Reading an antibody interface on a response regulator receiver domain

A lysine in a surface loop, flanked by a tyrosine and a glutamate, is met by both chains of the starting antibody Fv. It belongs to the target, a response regulator receiver domain protein from an unclassified Syntrophus. Nothing here has been measured: every structure and outcome is a prediction.

Target sequence: MLKILLVRRDADSLSSLSSALGGYKEVELETASSGEEALTLLSGRTADLVVADENLGDMTGIELSRRLVNVNPMINCAVVSSLSPEEFHEATEGLGIMSQLPEHSTAHDAEIVISTLKCIKGILD

Starting Fv: VH: EVKLEESGGGLVQPGGSMKLSCAASGFDSSIIRMDWVRQSPEKGLEWVAEIDSEIDNYATNYAESVKGRFTISRDDSRSVVYLQMNNLKPEDTGIYYCTGYSLQYWGQGTTLTVSS VL: DIVLTQSPASLAVSLGQRATISCRASESLRSGSENRLNWFQQKAGQPPKFLIYAASNRMSGVPARFSGSGSGTDFSLIIHPVEEDDTAVYFCQQNLSDTLTFGGGTKLEIK

Numbering runs sequentially along each chain, and residues without a chain label are the target's. The lysine is K25, which forms a salt bridge with heavy-chain E50. The light chain also covers the helix around S19 and the strand around E28, while the heavy chain reaches the helix carrying E111 and K118. Each design is built on the best so far, the working design, and compared with it.

What does light-chain R36→D/S60→Y do? Prediction: the pair is computed to be unfavorable. Light-chain R36 hydrogen-bonds to the backbone of K25 and V27, whereas the short, acidic aspartate makes no steady contact. The tyrosine packs against S15 and S16 but gives up the serine's hydrogen bond to S16. Losing arginine's reach and hydrogen-bond donors is the likelier cost.

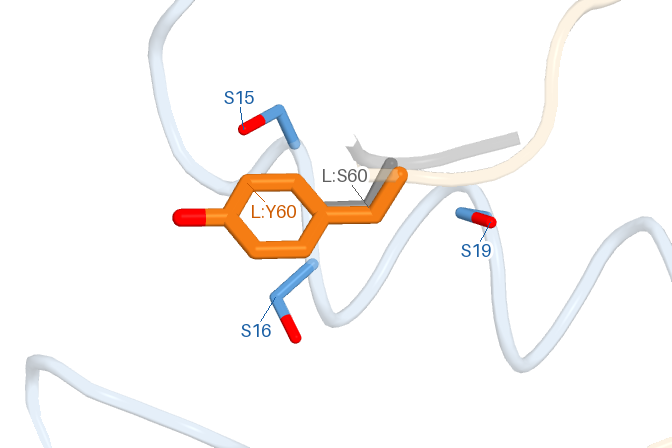
Light-chain S60→Y beside S15, S16 and S19, with the old side chain gray, the new one orange and target residues blue. Throughout, dashed lines are the polar contacts of just the one model drawn; the description keeps to bonds found in a majority of the models.

How does heavy-chain F27→W/I32→Y/Y105→M fare? Prediction: it is computed to be strongly unfavorable. No reliable binding pose emerges. All three original residues lie near E111, and heavy-chain Y105 hydrogen-bonds to it. Larger rings may crowd this helix, but no substitution can be singled out.

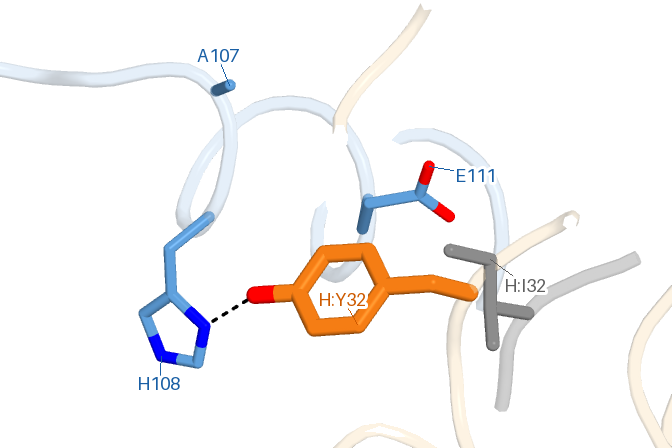
Heavy-chain I32→Y with A107, H108 and E111.

What follows from heavy-chain D28→E/R33→H with light-chain S60→D? Prediction: the combination is computed to be favorable, and becomes the working design. Histidine gives up the salt bridge to E26 but removes a positive charge near K25 and K118, and its backbone hydrogen-bonds to E111. Light-chain D60 accepts a hydrogen bond from S15 and packs against S15 and S16, a natural pairing of carboxylate and hydroxyls. Heavy-chain position 28 still only grazes H108. The credit cannot be divided.

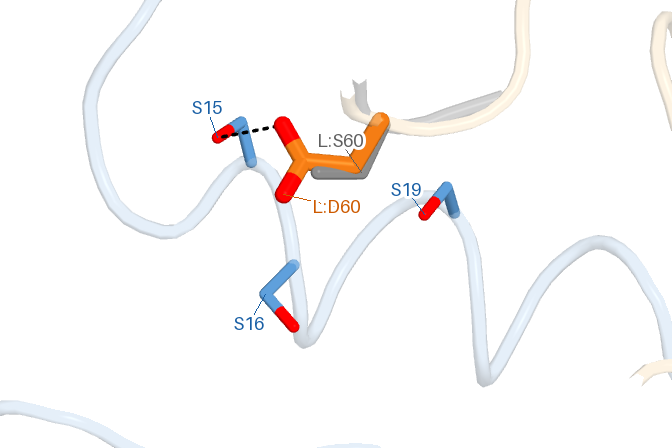
Light-chain S60→D with S15, S16 and S19.

What about heavy-chain D56→S with light-chain M59→F/D60→Y? Prediction: the set is computed to be neutral, so the working design stands. The serine loses a salt bridge to K118, but heavy-chain D52 forms one, perhaps compensating. Phenylalanine rests on S19 as methionine did, and tyrosine keeps the packing on S15 and S16 without the hydrogen bond to S15.

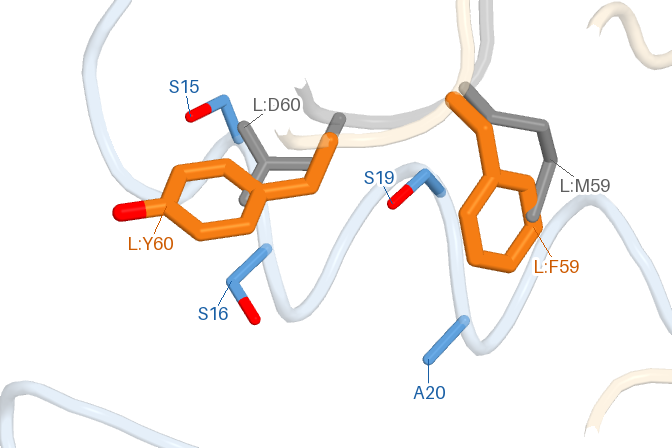
Light-chain M59→F/D60→Y with S15, S16, S19 and A20.

Now consider heavy-chain Y105→L with light-chain E34→Q: what changes? Prediction: the computed effect is favorable, and both substitutions are carried forward. Heavy-chain Y105 by now only brushes A107, and leucine makes no steady contact. Glutamine, like the glutamate before it, packs on E28 and hydrogen-bonds to the L29 backbone. The contacts do not explain the gain, though removing a negative charge beside E28 plausibly helps.

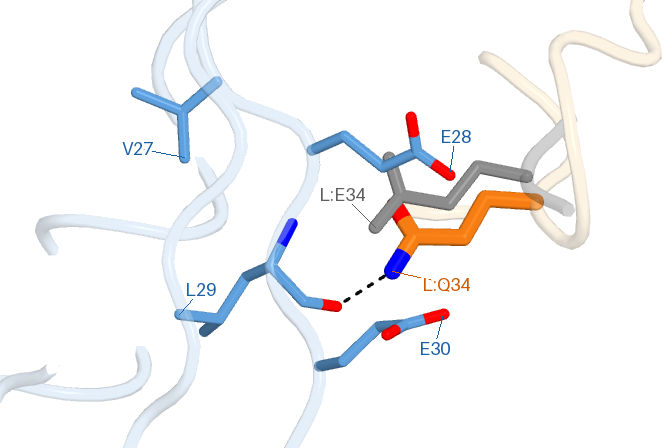
Light-chain E34→Q with V27, E28, L29 and E30.

How does the site take heavy-chain I32→K/S102→Y with light-chain G32→R? Prediction: this design is computed to be unfavorable. The lysine still packs on E111. The arginine gains a salt bridge to E28 but sits near the like charge of K3. The tyrosine reaches E26 while losing the serine's hydrogen bond to the G23 backbone, and heavy-chain H33 and Y101 lose hydrogen bonds to the helix. The new contacts apparently do not repay these losses.

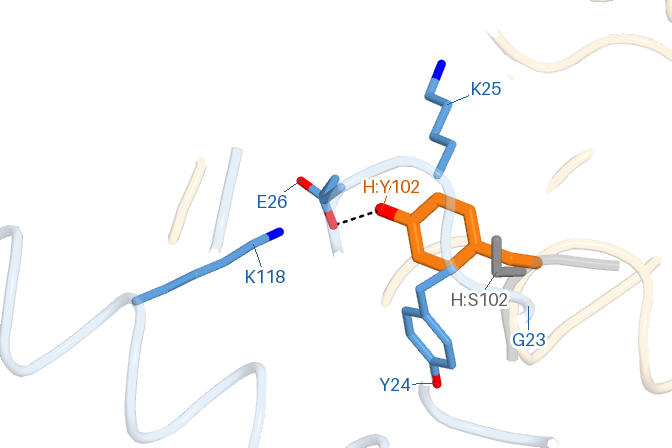
Heavy-chain S102→Y with G23, Y24, K25, E26 and K118.

What comes of heavy-chain I31→E/H33→R/D56→S? Prediction: together they are computed to be favorable, giving a new working design. Where isoleucine had no steady contact, glutamate hydrogen-bonds to H108 and packs on I112. Arginine restores the E26 salt bridge and keeps the backbone bond to E111, despite nearby K25 and K118. The serine gives up its bridge to K118, which heavy-chain D52 pairs with. Light-chain R36 also gains bonds to the Y24 and K25 backbone. Since arginine and histidine each feature in a gain, neither is shown to be superior alone.

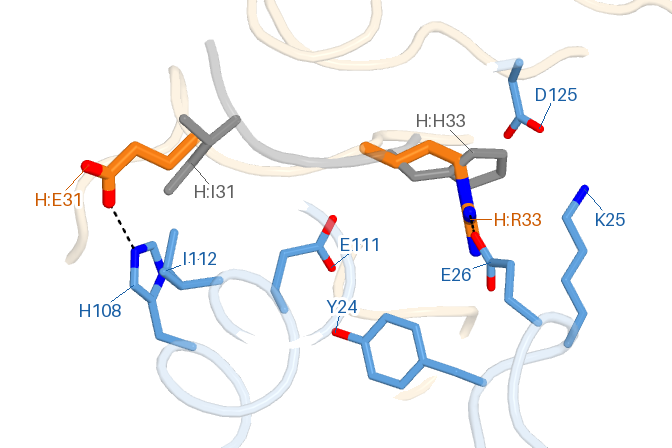
Heavy-chain I31→E/H33→R with Y24, K25, E26, H108, E111 and I112.

Where does heavy-chain I32→V/Y101→N with light-chain L100→M lead? Prediction: the result is computed to be unfavorable. Valine keeps the contact with E111, and methionine adds packing on K25. Heavy-chain Y101 lies across A107, H108 and E111 and hydrogen-bonds to H108, while the smaller asparagine contacts Y24 and E111 instead. Heavy-chain E31 also lets go of H108 and I112, suggesting a looser hold on this helix.

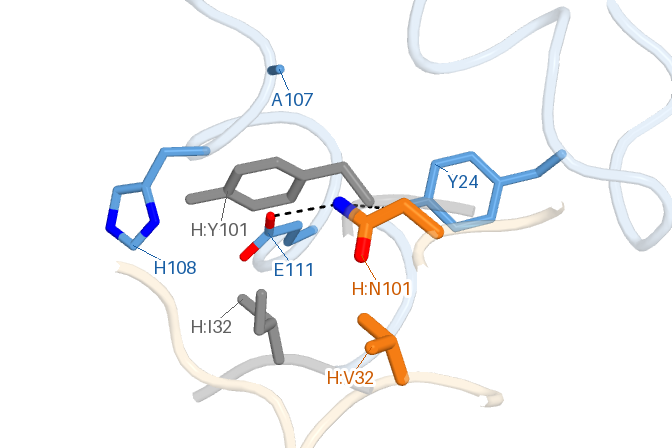
Heavy-chain I32→V/Y101→N with Y24, A107, H108 and E111.

What happens with heavy-chain S102→D and light-chain Y53→P/D60→L? Prediction: the computed change is strongly unfavorable. The model finds no dependable pose. Aspartate cannot donate the serine's hydroxyl hydrogen bond to the G23 backbone, proline removes a ring lying over S19, G22 and G23, and leucine has no polar group for S15. Any of these could contribute.

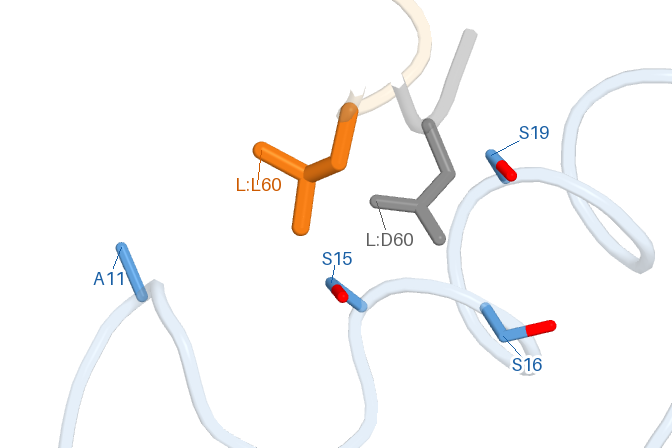
Light-chain D60→L, laid onto the earlier design's pose, with S15, S16 and S19.

And heavy-chain Y101→D with light-chain S31→D/Y53→F? Prediction: these are computed to be strongly unfavorable. The Fv cannot be placed with confidence. The aspartates replace residues near E111 and E28 respectively, so repulsion is a reasonable guess. Phenylalanine removes only a hydroxyl, but its effect is not isolated.

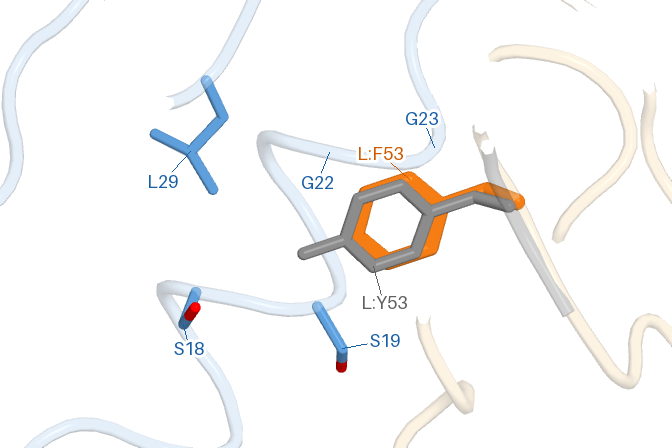
Light-chain Y53→F, laid onto the earlier design's pose, with S18, S19, G22 and G23.

What is the effect of heavy-chain I32→L/Y101→R? Prediction: it is computed to be unfavorable. Leucine packs on E111 as isoleucine does. Arginine forms a salt bridge with E111 but loses the tyrosine's contact with H108, and heavy-chain E31 again releases H108 and I112. Complementary charge seems a poor trade for the ring's fit.

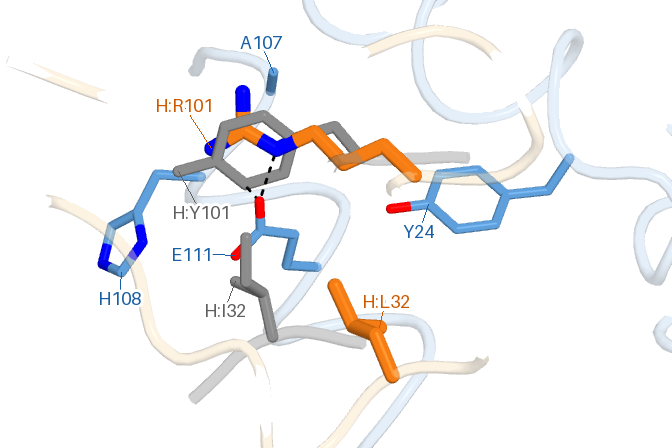
Heavy-chain I32→L/Y101→R with Y24, A107, H108 and E111.

How does heavy-chain E31→S/D52→E/Y101→P compare? Prediction: this design is computed to be strongly unfavorable. The longer acid keeps the K118 salt bridge, and serine still touches I112. However, neither serine nor proline hydrogen-bonds to H108 as their predecessors did, and heavy-chain S102 loses its bond to G23. Proline may also distort the binding loop.

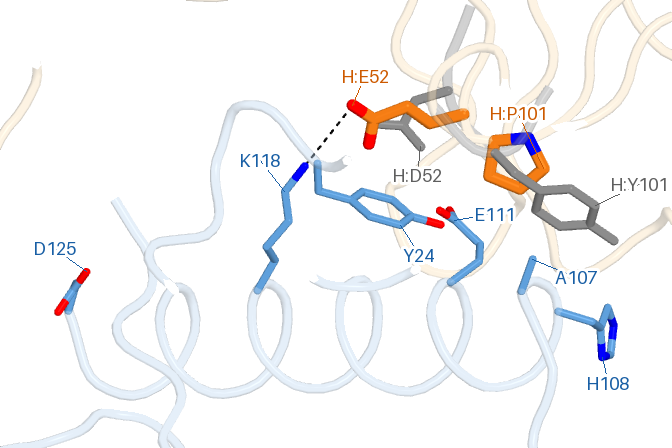
Heavy-chain D52→E/Y101→P with Y24, A107, H108, E111 and K118.

What does heavy-chain E28→V/I55→M bring? Prediction: the pair is computed to be essentially neutral and is not kept. Valine, like glutamate, only skims H108. Methionine keeps the packing on C119 and adds S115. Both positions appear to have some latitude.

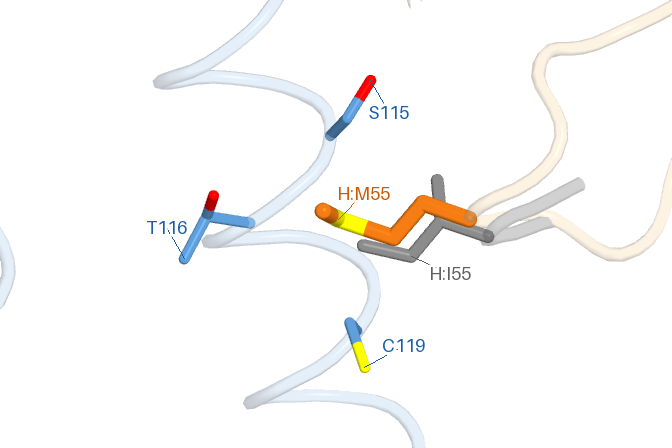
Heavy-chain I55→M with S115, T116 and C119.

What results from heavy-chain E50→R with light-chain R36→V/M59→N? Prediction: a strongly unfavorable effect is computed. No trustworthy pose remains. Arginine puts a positive charge where K25 had an acidic partner, valine cannot reproduce the hydrogen bonds to the backbone of Y24, K25 and V27, and asparagine replaces the methionine resting on S19. Disrupting the K25 loop from both chains is a plausible cause.

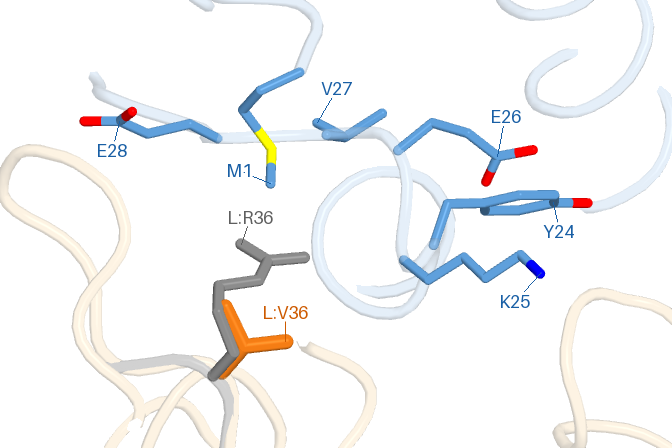
Light-chain R36→V, laid onto the earlier design's pose, with M1, Y24, K25 and V27.

How about heavy-chain I55→V with light-chain Q34→E/D60→S? Prediction: the combination is computed to be strongly unfavorable. The pose shifts, with valine touching S115 instead of C119 and serine keeping only a backbone hydrogen bond, now to S15. Glutamate loses the contact with E28 and the bond to L29, and heavy-chain R33 loses E26 and E111. Repulsion from E28 may contribute, although the starting design held its pose with this glutamate.

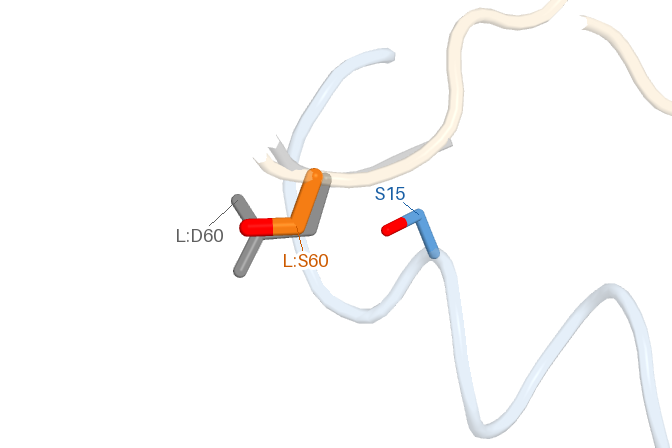
Light-chain D60→S with S15, the old binder laid onto the new pose.

What does heavy-chain I32→F with light-chain D60→S do? Prediction: the pair is computed to be unfavorable. Phenylalanine adds packing on H108, but heavy-chain E31 loses H108 and I112, perhaps displaced by the ring. Serine keeps S16 and the backbone bond to S19 while losing S15. Either substitution could be responsible.

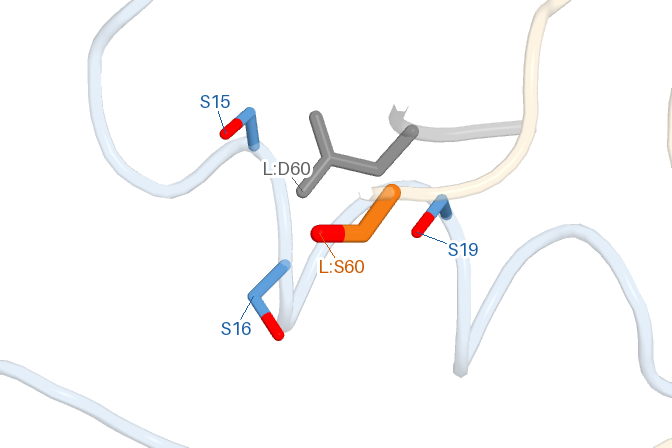
Light-chain D60→S with S15, S16 and S19.

The best design overall is therefore the one made by heavy-chain I31→E/H33→R/D56→S. Relative to the start it carries heavy-chain D28→E/I31→E/D56→S/Y105→L and light-chain E34→Q/S60→D. It is computed to be far more favorable than the start, with a confidently modelled interface.

Final Fv: VH: EVKLEESGGGLVQPGGSMKLSCAASGFESSEIRMDWVRQSPEKGLEWVAEIDSEISNYATNYAESVKGRFTISRDDSRSVVYLQMNNLKPEDTGIYYCTGYSLQLWGQGTTLTVSS VL: DIVLTQSPASLAVSLGQRATISCRASESLRSGSQNRLNWFQQKAGQPPKFLIYAASNRMDGVPARFSGSGSGTDFSLIIHPVEEDDTAVYFCQQNLSDTLTFGGGTKLEIK

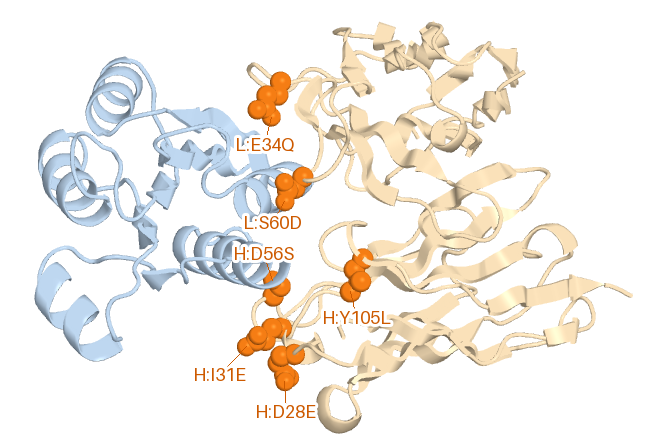
The final complex, with the target pale blue, the binder pale orange and side chains that differ from the start as orange spheres.

What does this target want? With the caution that substitutions always came in groups, the predictions favor holding the K25 loop with an acid at heavy-chain 50, a small hydrogen-bond donor at heavy-chain 102 and arginine at light-chain 36. Along the H108 helix they favor heavy-chain Y101, E31 and a compact I32, with an acid at heavy-chain 52 for K118 and a hydrophobic side chain at heavy-chain 55 for C119. Elsewhere they favor light-chain Y53 over G22 and G23, a neutral amide at light-chain 34 beside E28, and aspartate at light-chain 60, where tyrosine appears tolerated. They argue against adding acids near E28 or E111, placing a positive charge opposite K25 at heavy-chain 50, and trading established hydrogen bonds for extra bulk or a new salt bridge.